Editing a nanobody against a DUF503 protein

Our target is a DUF503 domain-containing protein from Chloroflexota, or possibly one domain of it. The site spans several strands and their neighboring loops, mixing hydrophobic and charged side chains. Every structure and binding change here is computed, not measured.

The target sequence is: MIVSVCKLFLILPSRSLKDKRRIVRSLTEKAASRFRISVSEVDSNDVPAAAVIGMSSVSSESRHANSIIDRAIEFIQAERPDIEMMDVERETLTGF

The starting nanobody, our first template, is: EVQLVESGGGLVQAGGSLRLSCVASGITLSNKFLAWYRQPPGNERDWVATIFRERTFYADSVKGRFTVSRDNAKNTLYLQMNSLEPEDTATYYCWDFKLNIWGQGTLVTVSS

Predicted complex (target, then binder):
Amino acid sequence: MIVSVCKLFLILPSRSLKDKRRIVRSLTEKAASRFRISVSEVDSNDVPAAAVIGMSSVSSESRHANSIIDRAIEFIQAERPDIEMMDVERETLTGF
Amino acid sequence: EVQLVESGGGLVQAGGSLRLSCVASGITLSNKFLAWYRQPPGNERDWVATIFRERTFYADSVKGRFTVSRDNAKNTLYLQMNSLEPEDTATYYCWDFKLNIWGQGTLVTVSS
């Protein structure tokens, strides 16, 4: 069993927590629905301009699991080109 | 090891000023996304101010009174606090977004 995981460190254009929650909820729901993967805000904070989004994909093949995460990242960037992706941390988990 | 250490807290009268420092070791603070939080006695941590590159952001409760800045040569984050009010009484923490690490905090007490 292969699990591909990532954290996306996002700099948001939001100036209020209400606006941040709207943006993050929209991104997480759309990515989860589009790719049928687990997507959630992680390491939550009260800073309007910053969010961390976690994603995970499960497959029998690492190429497939990683490909789904790649496409989800590209989807997020295309959906909100006004968001800066400050950093991406990734890992492929094997041996399960 | 990466550490953030706050200092500059103390007792000050309402209307006074303080400058807090957050000194980093094990990382360079330049261009990082950094924030100040505060925790009033018996309450949750509240966001205060953020600096990322040249951009600064402030909570509404501190706008016009507080200024966040960074000195790259000293690897230090600052919070200049002016026109202090008793409601500003809290332990103040600095925070690094990427590493999700906190300093130990510095206590600010504002008396009437």

Numbering runs sequentially along each chain, without an antibody scheme. Edits are always in the nanobody.

We begin with F33Q+F52I+F97L. F33, in CDR1, touches target I11, V47 and A50; F52, in CDR2, touches I11, E84 and M86; and F97, in CDR3, touches F9, A50, A51, V52 and M86. If these edits are made, binding is predicted to be poorer. The pose shifts: Q33 hydrogen-bonds to target N45, I52 keeps only I11, and L97 meets F9 and D43. Removing three rings probably leaves the hydrophobic surface poorly covered.

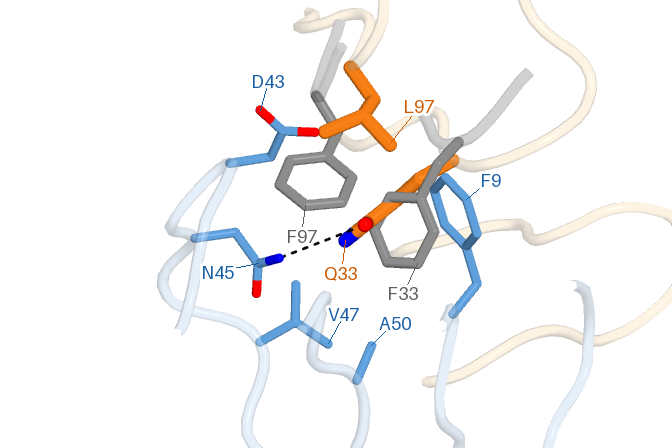
F97L and F33Q near target F9, D43 and N45, with old side chains gray, new ones orange and target residues blue. In every panel, a dashed line is a polar contact in that particular model; the discussion ignores those that don't recur across predictions.

F97I+K98N changes F97 and its CDR3 neighbor, which rests on target F9 and forms salt bridges with D87 and E89. Relative to the template, this mutant is predicted to bind worse. It docks differently, with I97 on target I11 and A49 and N98 on V47. Losing both ring and charge may unseat the loop.

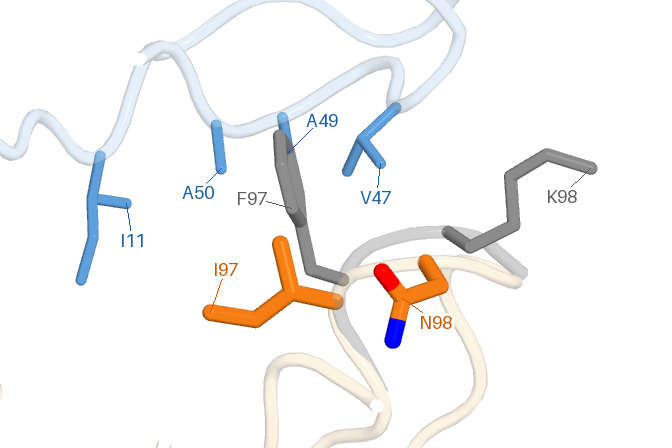
F97I and K98N near target I11, V47 and A49, with the old binder overlaid.

F97M alone replaces the ring lying across target F9, A50, A51, V52 and M86. With it installed, we expect an inferior binder. Methionine keeps only F9 and A50, suggesting that a flexible chain covers this patch less well than a flat ring.

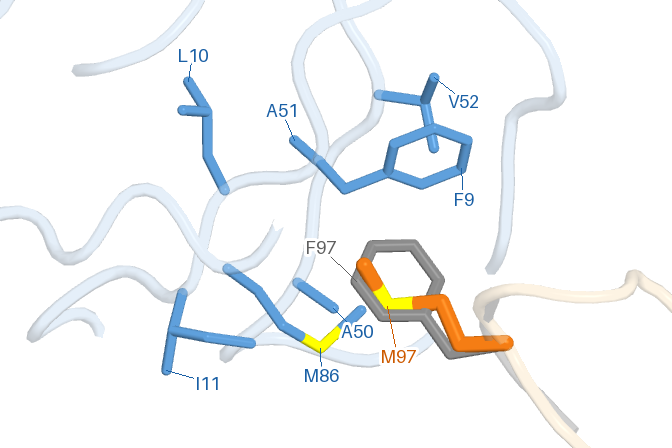
F97M beside target F9, A50, A51, V52 and M86.

F33H swaps the ring on target I11, V47 and A50. This variant loses predicted affinity. The pose shifts, and H33 contacts target M86 and hydrogen-bonds to D87, while the nanobody's R53 loses its salt bridge to E84. A polar ring seems less suited to the original hydrophobic spot.

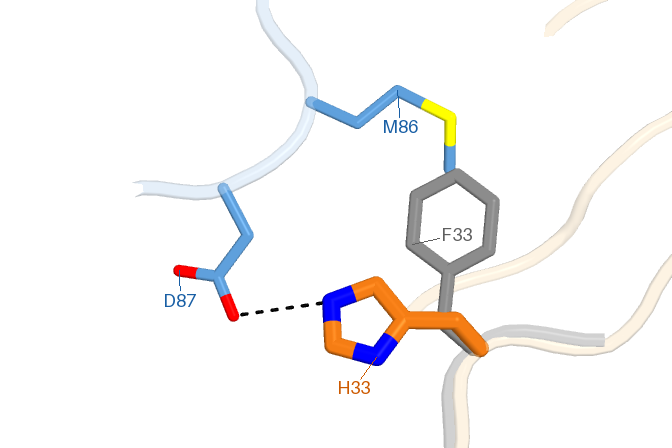
F33H near target M86 and D87, with the old binder overlaid.

F52Y+R55D changes two CDR2 residues: the ring on target I11, E84 and M86, and an arginine paired with E84. For this mutant, the modelled interface binds better, and it becomes the template. Y52 keeps the ring's contacts and adds a hydrogen bond to E84, while D55 has no stable partner. Nanobody N100 and W102 also reach target N45. The hydroxyl plausibly helps, though the edits are not tested separately.

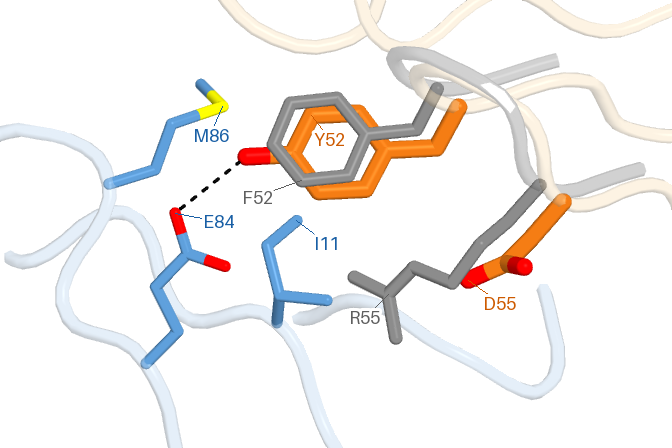
F52Y and R55D with target I11, E84 and M86.

Y52I+F57V replaces that tyrosine and another CDR2 ring, which lies on target R15 and A49. If both edits are made, binding is expected to be poorer. I52 retains only I11, and V57 only R15. These shorter side chains apparently lack the reach, and isoleucine has no hydroxyl for E84.

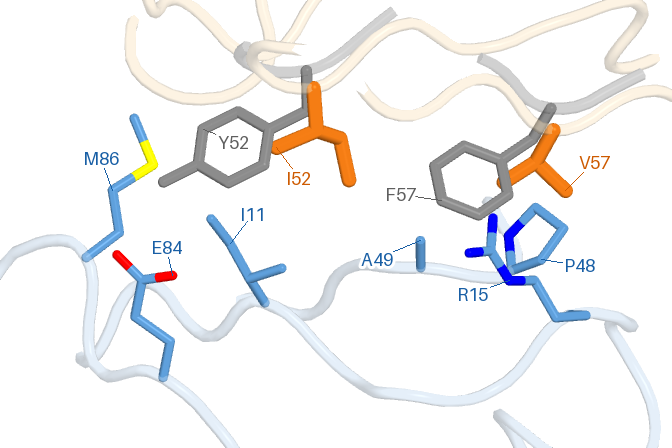
Y52I and F57V with target I11, R15, A49 and E84.

Y52R+F57V replaces the same two rings, one on target I11, E84 and M86 and the other on R15 and A49. Relative to the template, it is predicted to bind far worse. R52 hydrogen-bonds to the backbone of target L12 and touches A49, while V57 only grazes R15. Since V57 appears in both mutants, arginine seems the more damaging choice at 52.

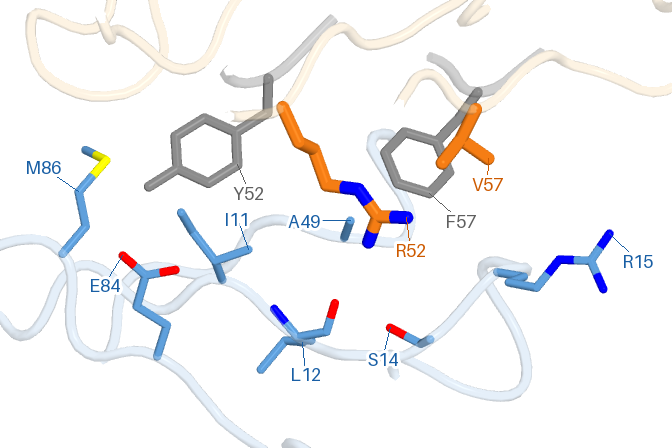
Y52R and F57V with target L12, R15, A49 and E84.

Y52L+F97Q+K98Y edits the tyrosine bonded to target E84, the ring on the patch around F9, and the lysine paired with D87 and E89. With these installed, we predict a far inferior binder. No reliable pose emerges, so contacts cannot explain the result.

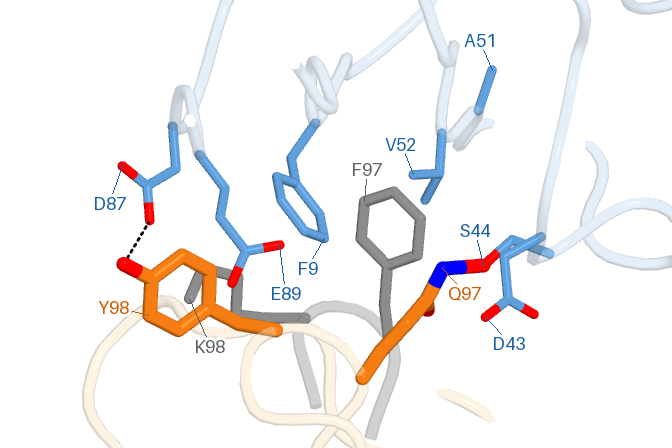
F97Q and K98Y with target F9, V52, D87 and E89.

F33Y+F57K+F97I alters the rings on target I11 and V47, on R15 and A49, and on the F9 patch. This variant loses much of its predicted affinity. In a shifted pose, Y33 hydrogen-bonds to the backbone of target M86, K57 pairs with E84, and I97 just brushes I11. Nanobody D55 also lands near E84, like charge against like. The new bonds apparently cannot repay the lost packing.

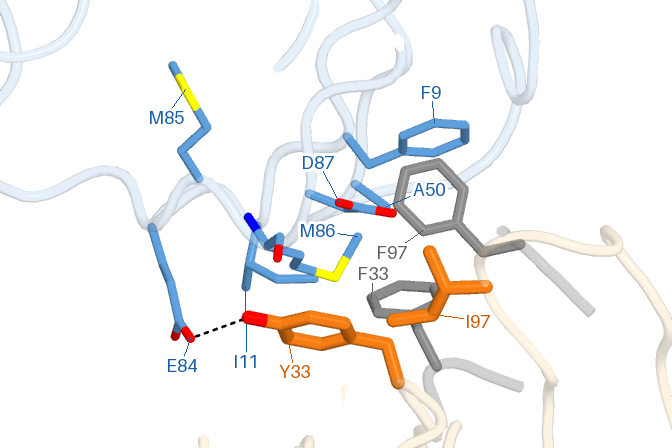
F97I and F33Y with target F9, I11, A50 and M86.

Y52F+F97K removes the hydroxyl bonded to target E84 and the ring on F9 and its neighbors. For this mutant, the interface is predicted to bind far worse. Its pose is too uncertain to read, although burying a charge in that hydrophobic patch would plausibly be costly.

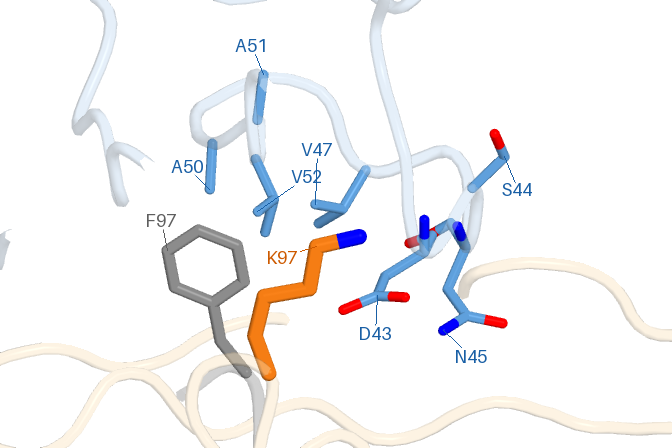
F97K laid onto the template's pose, near target V47, A50, A51 and V52.

F57L replaces only the ring on target R15 and A49. If this edit is made, binding is expected to be better, so we carry it forward. L57 touches R15 and P48, and nanobody D55 gains a salt bridge with R15. Leucine may fit these loops in a way that lets the charges meet.

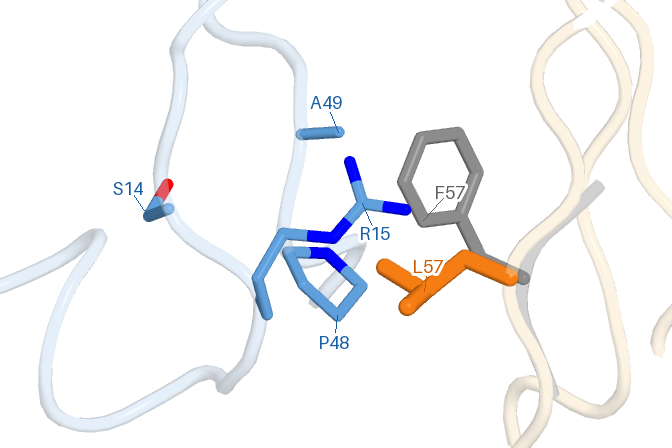
F57L with target S14, R15, P48 and A49.

T50M+Y52R+F97Y changes a CDR2 threonine that skims target V47, the tyrosine on I11 and E84, and the ring on the F9 patch. Relative to the template, its computed binding is far worse. Yet M50 touches target V47 and A49, R52 pairs with E84, and Y97 hydrogen-bonds to the backbone of L10 and A51. Nanobody R53 loses E84 and F33 loses V47, so the new contacts may displace useful ones, but no single edit can be blamed.

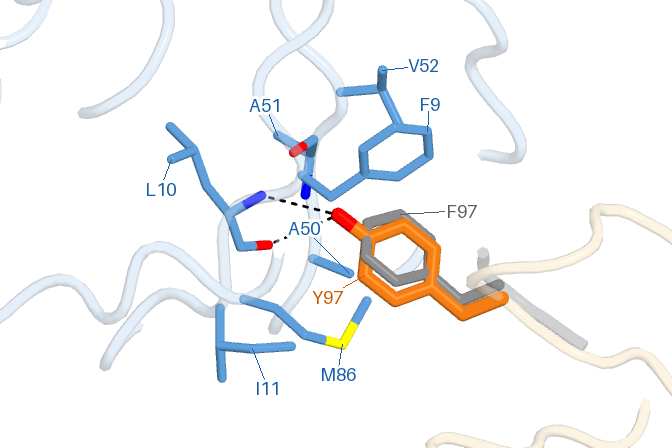
F97Y with target F9, L10, A50 and A51.

F97M returns on this template, where the ring touches target F9, I11, A50, A51, V52 and M86. With it installed, we expect an inferior binder. Methionine misses I11 and A51, and nanobody K98 loses its salt bridge to E89. Again, the ring's breadth seems to matter.

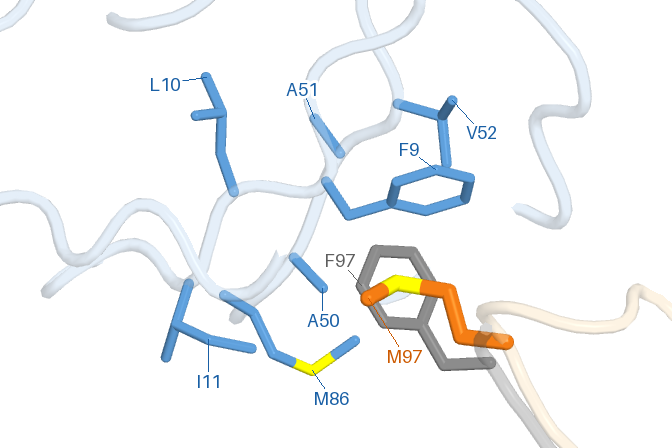
F97M with target F9, I11, A51, V52 and M86.

Y52T shortens the residue that touches target I11 and hydrogen-bonds to E84. This variant suffers a large loss of predicted affinity. T52 makes no lasting contact, suggesting that a hydroxyl is of little use without the ring that carries it to the target.

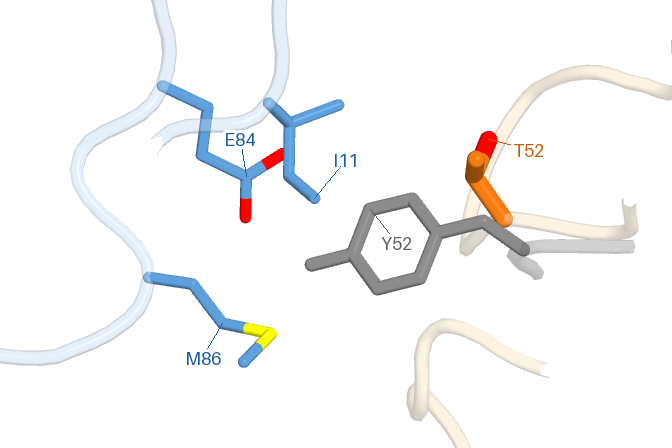
Y52T with target I11, E84 and M86.

R53K+L57Q+K98R edits the CDR2 arginine paired with target E84, the leucine on R15 and P48, and the lysine paired with D87 and E89. For this mutant, the computed interface binds better, making it the template. K53 and R98 preserve the salt bridges, while Q57 lightly touches the target loops. Nanobody Y37 and T50 settle against target V47, and W47 against D46. That packing may help, but we cannot credit any one edit.

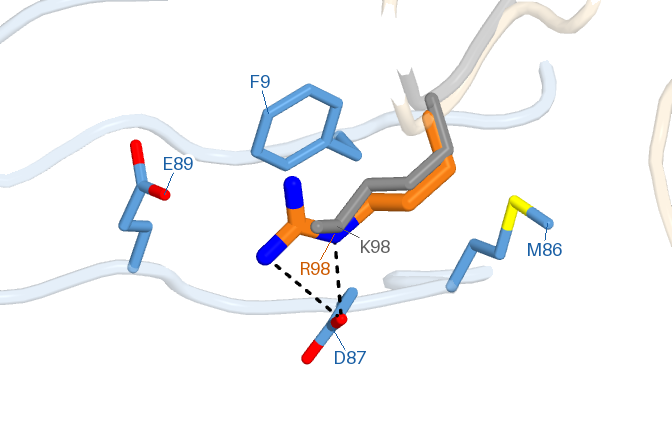
K98R with target F9, M86, D87 and E89.

T50A+K53F+R98W replaces the threonine on target V47 and the cations paired with E84, D87 and E89. If these edits are made, binding is predicted to be far poorer. Nanobody A50 hardly reaches V47, F53 finds no steady partner, and W98 touches F9 and M86 and hydrogen-bonds to D87. The lost salt bridges are the likeliest cause.

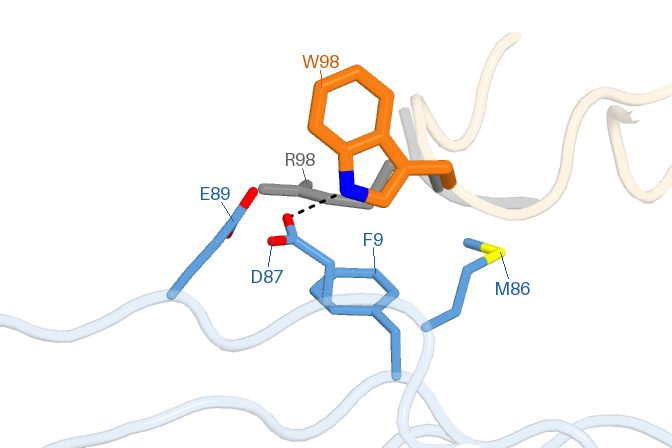
R98W with target F9, M86, D87 and E89.

The best design overall carries F52Y+R53K+R55D+F57Q+K98R. It is predicted to bind far better than the start, with a confidently modelled interface.

Its sequence is: EVQLVESGGGLVQAGGSLRLSCVASGITLSNKFLAWYRQPPGNERDWVATIYKEDTQYADSVKGRFTVSRDNAKNTLYLQMNSLEPEDTATYYCWDFRLNIWGQGTLVTVSS

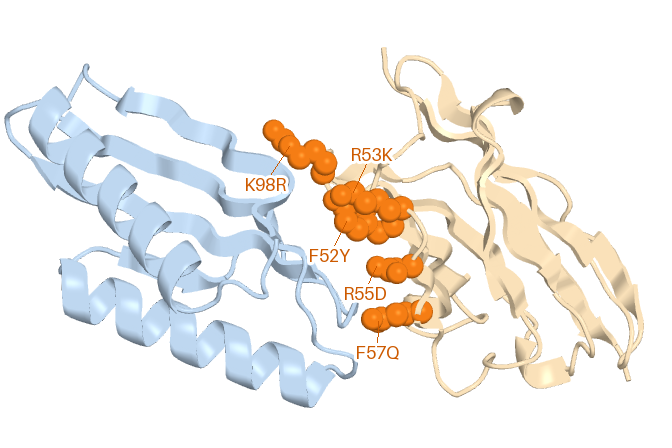
The final complex, with the target pale blue, the nanobody pale orange and side chains changed from the start as orange spheres.

So what does this target want? The predictions favor phenylalanine at nanobody positions 33 and 97, covering the hydrophobic surface of target F9, I11, V47, A50, V52 and M86. They favor tyrosine at 52, with its ring on target I11 and its hydroxyl at E84. Positive charges at 53 and 98 meet target E84, D87 and E89, while nanobody Y37, W47, T50 and W95 hold the loop from N45 to P48. Position 57 is more forgiving, accepting leucine and, alongside other edits, glutamine. The predictions argue against shrinking the rings at 33, 52 and 97, placing a positive charge at 52 or 97, stripping the cations at 53 and 98, and trading established packing for new polar contacts.